The binder covers a patch of a bacterial DUF4440 domain-containing protein where helix, strand and loop meet, and where hydrophobic side chains lie among charged ones.

Target sequence: MIYKTKSKLLMVILFCMNSIIINSQTNKTEKMTVEQQNVLNTIEKMTTAFQNKKIDEVMACYEPNAVVVFEPELPISDTNVLKEMFTKMSMLNPIFTYSGHEVFITGNIATHITPWKMTAKAPDGTDIKESGLSIAVLRKQDDGTWLMILDNPHGQFLMNK

The starting design is a 63-residue minibinder: SSIKEKIKKIRERMKNRKFSEFMRMFLISLIQEIESGDSDGFDPSAKEVMLEMLEKIYNRFVS

Computed backbone of the complex, before any changes:
Amino acid sequence: MIYKTKSKLLMVILFCMNSIIINSQTNKTEKMTVEQQNVLNTIEKMTTAFQNKKIDEVMACYEPNAVVVFEPELPISDTNVLKEMFTKMSMLNPIFTYSGHEVFITGNIATHITPWKMTAKAPDGTDIKESGLSIAVLRKQDDGTWLMILDNPHGQFLMNK
Amino acid sequence: SSIKEKIKKIRERMKNRKFSEFMRMFLISLIQEIESGDSDGFDPSAKEVMLEMLEKIYNRFVS
């Protein structure tokens, strides 16, 4: 009697534990299409160029009238101002890490979304860290490349306001 | 208001608004360059860009 009762209790405990594990998730992994990868390539090209201080290559990832939101509530579209801002910020030796990418495409318009973390170093050696949610809108060009028309690395702003 | 006065008010605004780290470092660099007179040399285009940027920041965050 006692041995059978304890054995049945042990099997019930193991079954419940397995049921909890099975119920824990259903994951669906989506692979990027060729066009989604082409959109992502523009973002990665811009990031690499910026980290290497190739500011003309950074600017080449944007349409001439693109809007960049360097600070919440401060959209900038003047090319000479944008180039100066990217130049000065590149001197901090920033390194970006992205924790994932979402790309949504409708016709010739795409949206790219990524959470980012950044480390940098001020000229006096002070460590700088920042994070945010980048939202970019891109347009497909006649040559099939994608360029940014809006770049907002502060997409989280209204969540924290 | 003068450029000097606008810089003073931007510095005061930096004390009571949490700017992003990039923006904070950009402002420090911009102000230092304007105050040092490097943009006052013989390149009017660089001076115009820096003063335009200062004006945009002042109008958005101070005035």

Every structure and every effect on binding here comes from a prediction model, so each is a presumably reasonable guess rather than a measurement. Each variant is built on the baseline, the best design so far, and compared with it. All substitutions are in the binder.

## Variant 1: positions 23 and 53

Q: What do M23->K in helix 2 and M53->V in helix 3 do together?

A: The variant ranks far worse. In the baseline, M23 rests against target E71, and M53 against target I76, V81 and M85. The variant cannot be placed reliably, so its contacts are unknown. Adding a charge and shortening a hydrophobic side chain could each be costly.

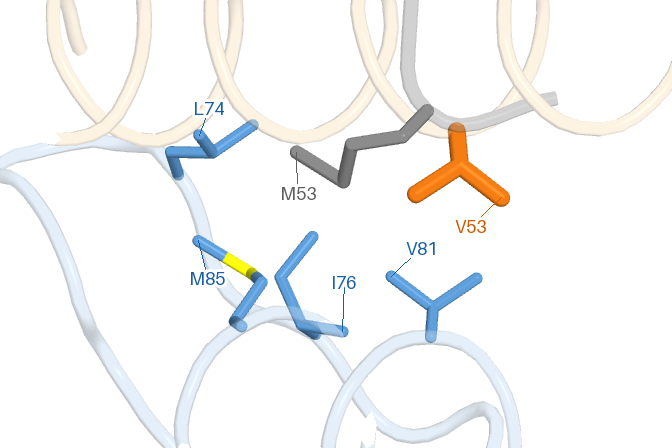
M53->V laid onto the earlier design's pose near target L74, I76, V81 and M85, with the old side chain gray, the new one orange and target residues blue. Throughout, dashed lines are the polar contacts of just the one model drawn; the text follows the consensus of the predictions, so the two can differ.

## Variant 2: position 49

Q: How does V49->I in helix 3 fare?

A: Predicted affinity is about unchanged. Isoleucine keeps valine's contacts with target N80 and V81 and also reaches E84. The extra carbon seems to fit without adding much, and the baseline stays.

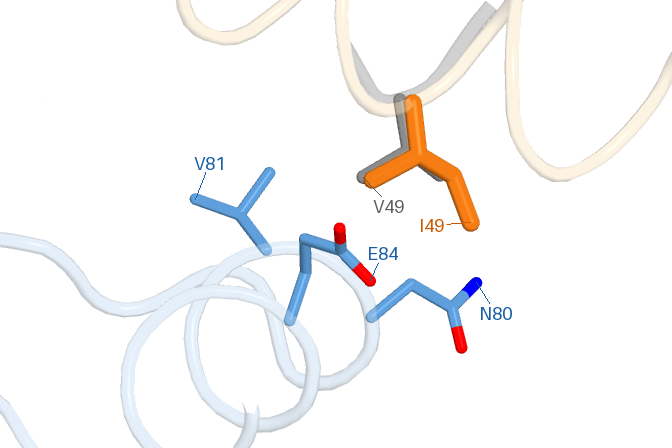
V49->I beside target N80, V81 and E84.

## Variant 3: position 17

Q: What follows from R17->N in the loop before helix 2?

A: The modelled interaction gets much weaker. Arginine forms salt bridges with target E71 and E73, whereas the short, neutral asparagine holds no lasting contact. Binder F19 and S20 also lose contacts with E71, suggesting that arginine positions the whole loop.

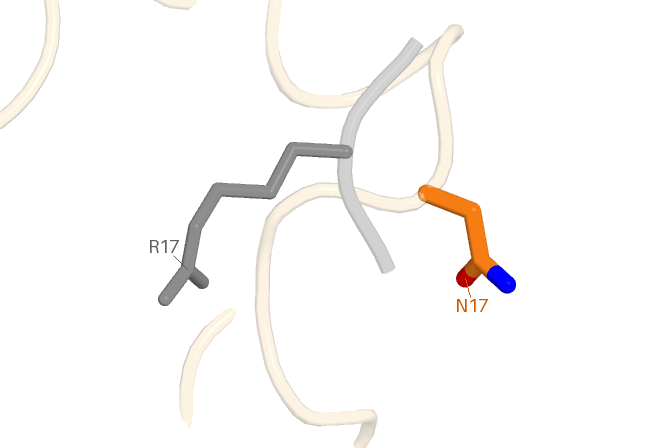
R17->N, with the old binder laid onto the new pose and no target residues drawn.

## Variant 4: position 20

Q: What does S20->T do in the same loop?

A: It is expected to enhance affinity. Threonine keeps serine's backbone and side-chain hydrogen bonds to target E71 and also nestles against it, probably through its added methyl group. Binder R17 gains a hydrogen bond to the backbone of target P72. This variant becomes the baseline.

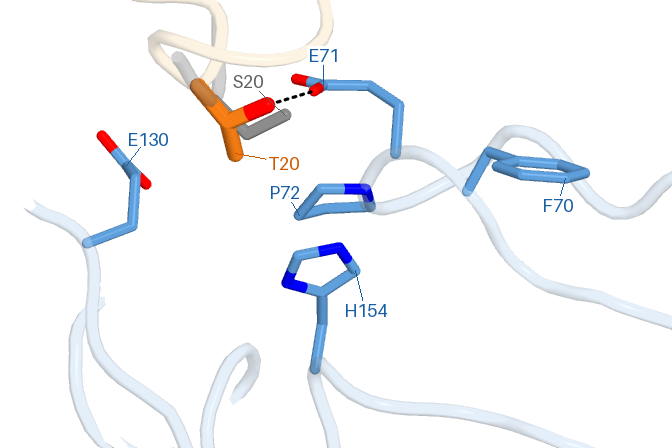
S20->T among target F70, E71, P72, E130 and H154.

## Variant 5: positions 23 and 26

Q: How do M23->L and F26->L in helix 2 fare?

A: The pair ranks worse. L23 still touches target E71, while L26 keeps target M85 and K88 but trades M89 for F70. Binder R17 loses its bonds to E71 and P72, so the leucines may shift the neighboring loop. Their separate effects are unknown.

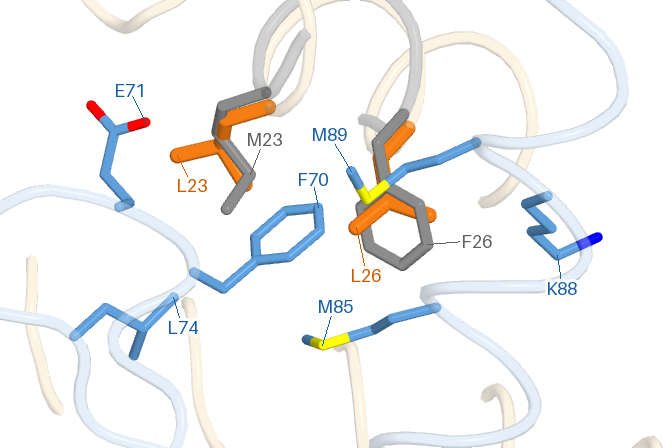
F26->L and M23->L near target E71, M85, K88 and M89.

## Variant 6: positions 50 and 52

Q: What happens with M50->R and E52->S in helix 3?

A: The ranking hardly moves, and the baseline stays. M50 lies against target K88, and E52 touches target V81 while sitting near the like-charged D78. Neither replacement keeps a stable contact. Relief of repulsion may offset lost packing, or both positions may matter little.

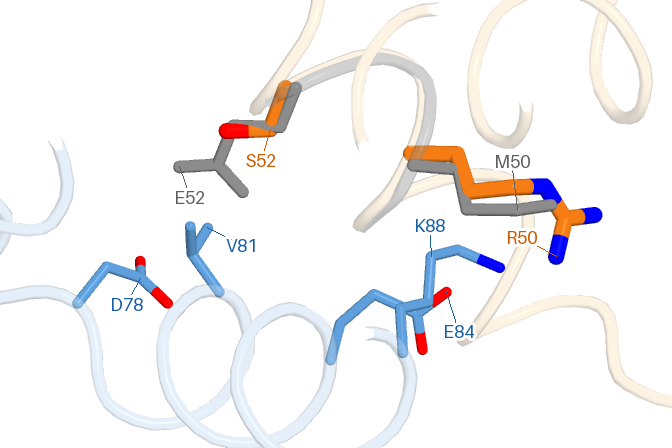
E52->S and M50->R near target D78, V81, E84 and K88.

## Variant 7: positions 23 and 33

Q: What if M23->L comes with E33->M, also in helix 2?

A: This is expected to reduce affinity sharply. No dependable binding arrangement emerges. Methionine cannot replace the salt bridge from E33 to target K88, though it removes a negative charge near target E84. L23 also appears in variant 5, so the loss cannot be pinned on position 33.

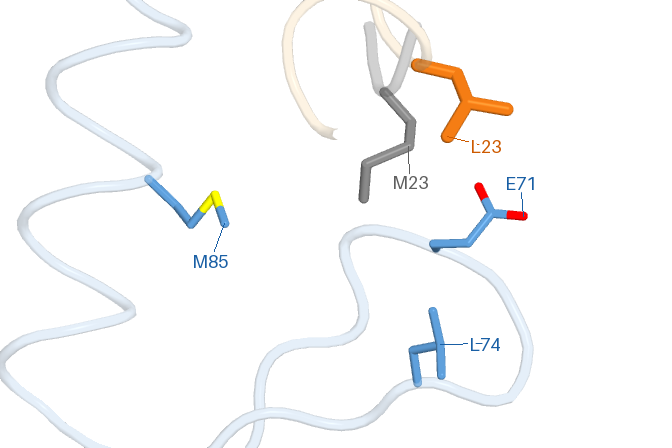
M23->L near target E71, L74 and M85.

## Variant 8: positions 26 and 56

Q: How do F26->M in helix 2 and K56->I in helix 3 fare?

A: The modelled interaction gets stronger. M26 keeps phenylalanine's contacts with target K88 and M89 but leaves M85. K56 only grazes target L74, I76 and V81, whereas I56 settles against V81, and binder L30 now meets K88. Isoleucine plausibly suits these hydrophobic neighbors better than lysine, but neither substitution is tested alone. Both enter the baseline.

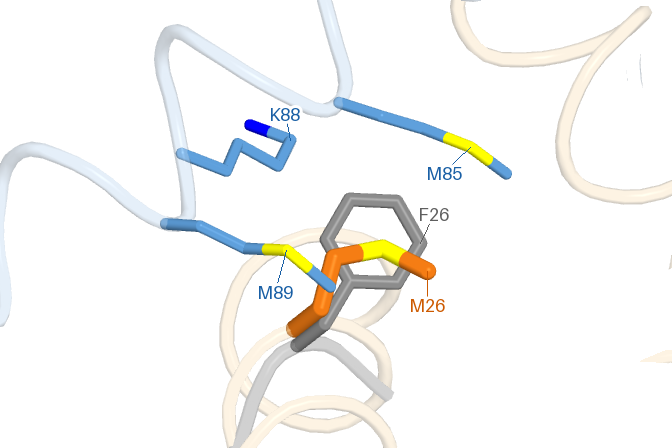
F26->M beside target M85, K88 and M89.

## Variant 9: position 26

Q: What does M26->I then do?

A: It ranks about the same. Isoleucine retains target K88 and M89 and regains M85, while binder S29 hydrogen bonds to K88 and binder F22 loses target F96. Either side chain apparently serves here, and the baseline keeps methionine.

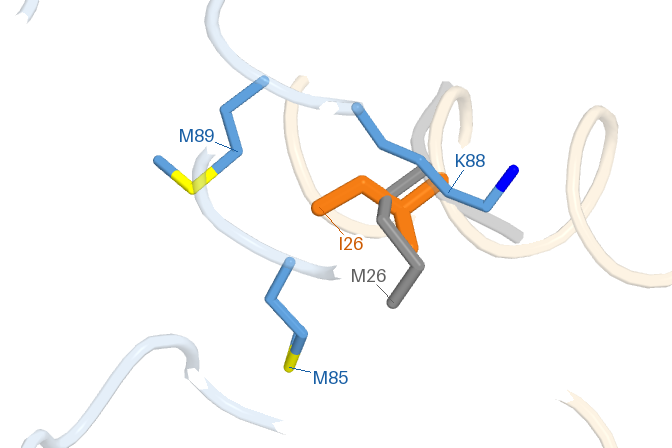
M26->I beside target M85, K88 and M89.

## Variant 10: position 19

Q: What is the effect of F19->T in the loop?

A: A large drop in affinity is predicted. The phenylalanine ring lies against target E71, which the smaller threonine only brushes. Binder R17 also loses its bonds to E71 and P72, so the ring probably supports that polar network.

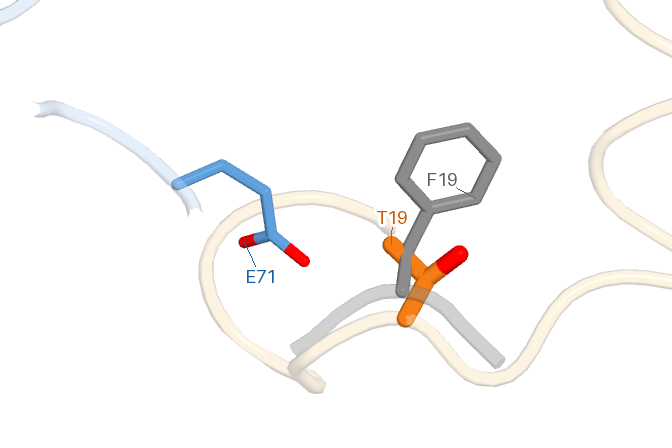
F19->T with target E71.

## Variant 11: positions 19 and 21

Q: How does F19->Y fare alongside E21->R at the start of helix 2?

A: The combination ranks far worse. In the baseline, F19 covers target E71, and E21 contacts target I128 and E130, with a backbone hydrogen bond to the latter. The variant's placement is too uncertain to show whether the added hydroxyl or the reversed charge is responsible.

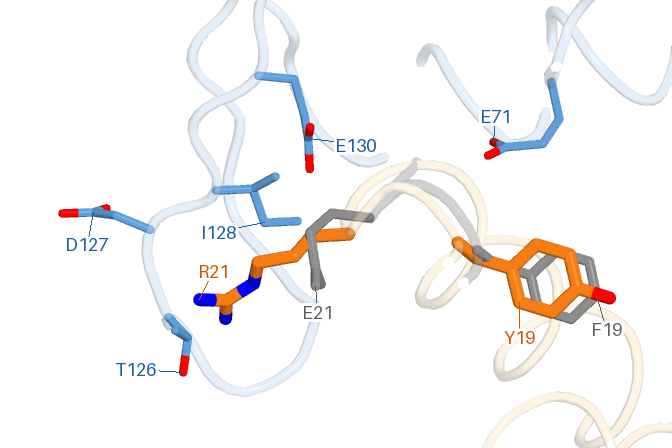
E21->R and F19->Y near target E71, I128 and E130.

## Variant 12: positions 22 and 53

Q: What comes of F22->W in helix 2 with M53->F in helix 3?

A: The modelled interaction weakens. F22 sits in a hydrophobic pocket of target M89, L92, P94, F96 and M118. Tryptophan loses L92 but adds F50 and E130. F53 keeps methionine's contacts with target V81 and M85, exchanging E84 for I76. Either larger side chain may fit awkwardly, though the contacts do not settle this.

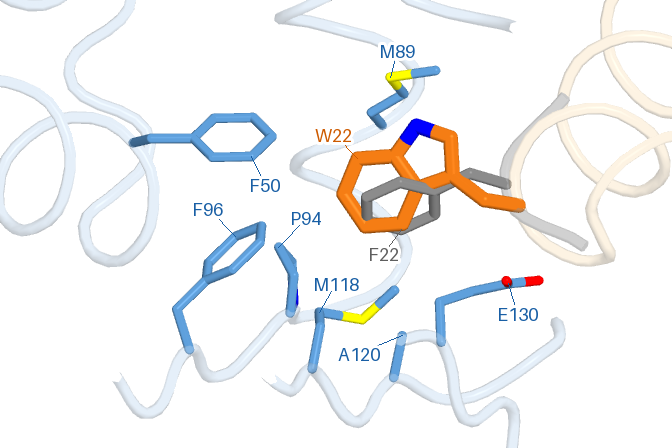
F22->W among target F50, M89, P94, F96 and M118.

## Variant 13: position 23

Q: What does M23->Y do by itself?

A: It is expected to reduce affinity. Tyrosine keeps methionine's contacts with target E71 and L74 and adds M85, while neighboring binder contacts rearrange. These changes do not clearly explain the loss, although a hydroxyl among hydrophobic residues could be costly.

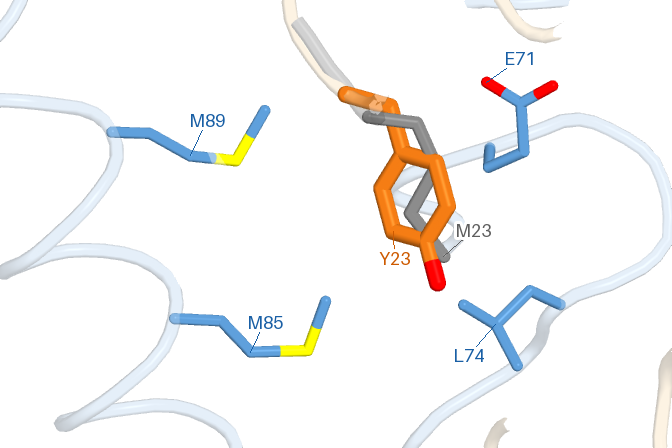
M23->Y near target E71, L74, M85 and M89.

## Variant 14: position 17

Q: How does R17->E in the loop fare?

A: It ranks far worse. The salt bridges to target E71 and E73 and the hydrogen bond to P72 disappear, and glutamate finds no steady partner. Since neutral asparagine also fares badly, losing arginine's bonds probably matters in itself, beyond any repulsion.

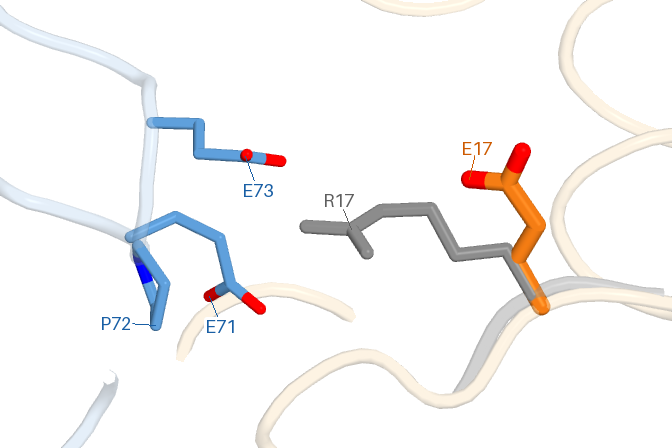
R17->E with target E71, P72 and E73.

## Variant 15: positions 22 and 23

Q: What do F22->M and M23->F do together in helix 2?

A: The swap is expected to enhance affinity. M22 keeps target M89, L92, P94 and M118, gives up F96, and meets E130, adding a backbone hydrogen bond to it. F23 keeps target E71 and L74 and reaches M89. A flexible chain in the pocket may complement a ring lacking tyrosine's hydroxyl, but the credit belongs to the pair. Both join the baseline.

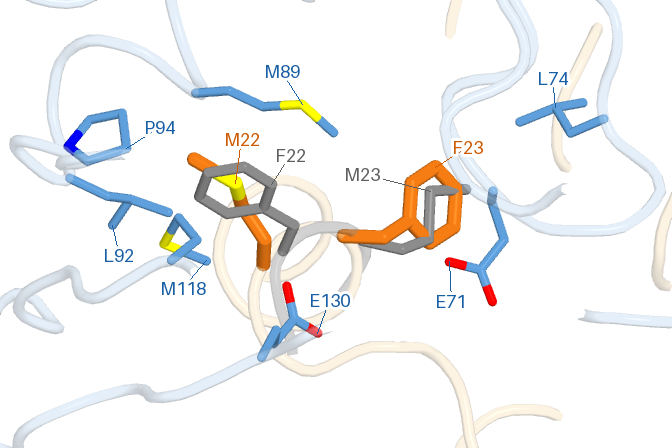
F22->M and M23->F among target E71, L74, M89, L92, M118 and E130.

## Variant 16: positions 21 and 53

Q: What results from E21->K in helix 2 with M53->I in helix 3?

A: Predicted affinity stays about level, so neither is kept. K21 retains the backbone hydrogen bond to target E130, leans on I128 and E130, and bonds to the backbone of K129. I53 meets target V81, E84 and M85, as methionine does. Binder R60 loses its salt bridge with target E73, possibly cancelling any gain.

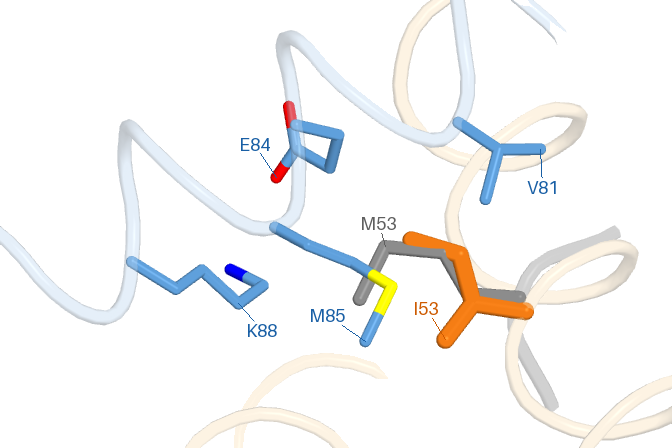
M53->I beside target V81, E84, M85 and K88.

## What this target wants

The best design is variant 15, which carries S20->T, F22->M, M23->F, F26->M and K56->I and ranks far better than the start.

Final sequence: SSIKEKIKKIRERMKNRKFTEMFRMMLISLIQEIESGDSDGFDPSAKEVMLEMLEIIYNRFVS

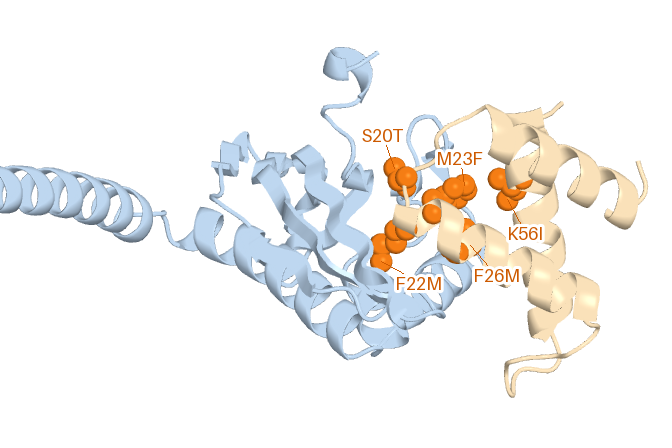
The final complex, with the target pale blue, the binder pale orange and side chains that differ from the start as orange spheres.

The predictions favor a binder loop built around target E71 to E73: arginine at 17 for salt bridges, phenylalanine at 19 for packing, and threonine at 20 for both hydrogen bonding and packing.

In helix 2, they favor methionine at 22 in the hydrophobic pocket, paired with phenylalanine at 23, and methionine or isoleucine at 26 against target K88 and M89. In helix 3, they favor hydrophobic side chains at 49, 53 and 56 around target V81. Binder E33 and R60 supply salt bridges to target K88 and E73, though neither is tested alone.

The predictions argue most clearly against neutralizing or reversing the charge at 17, shrinking 19 to threonine, or placing tyrosine at 23. Lysine or leucine at 23, tyrosine at 19, arginine at 21, tryptophan at 22, leucine at 26, methionine at 33, and valine or phenylalanine at 53 rank poorly only in pairs, so those warnings are less certain.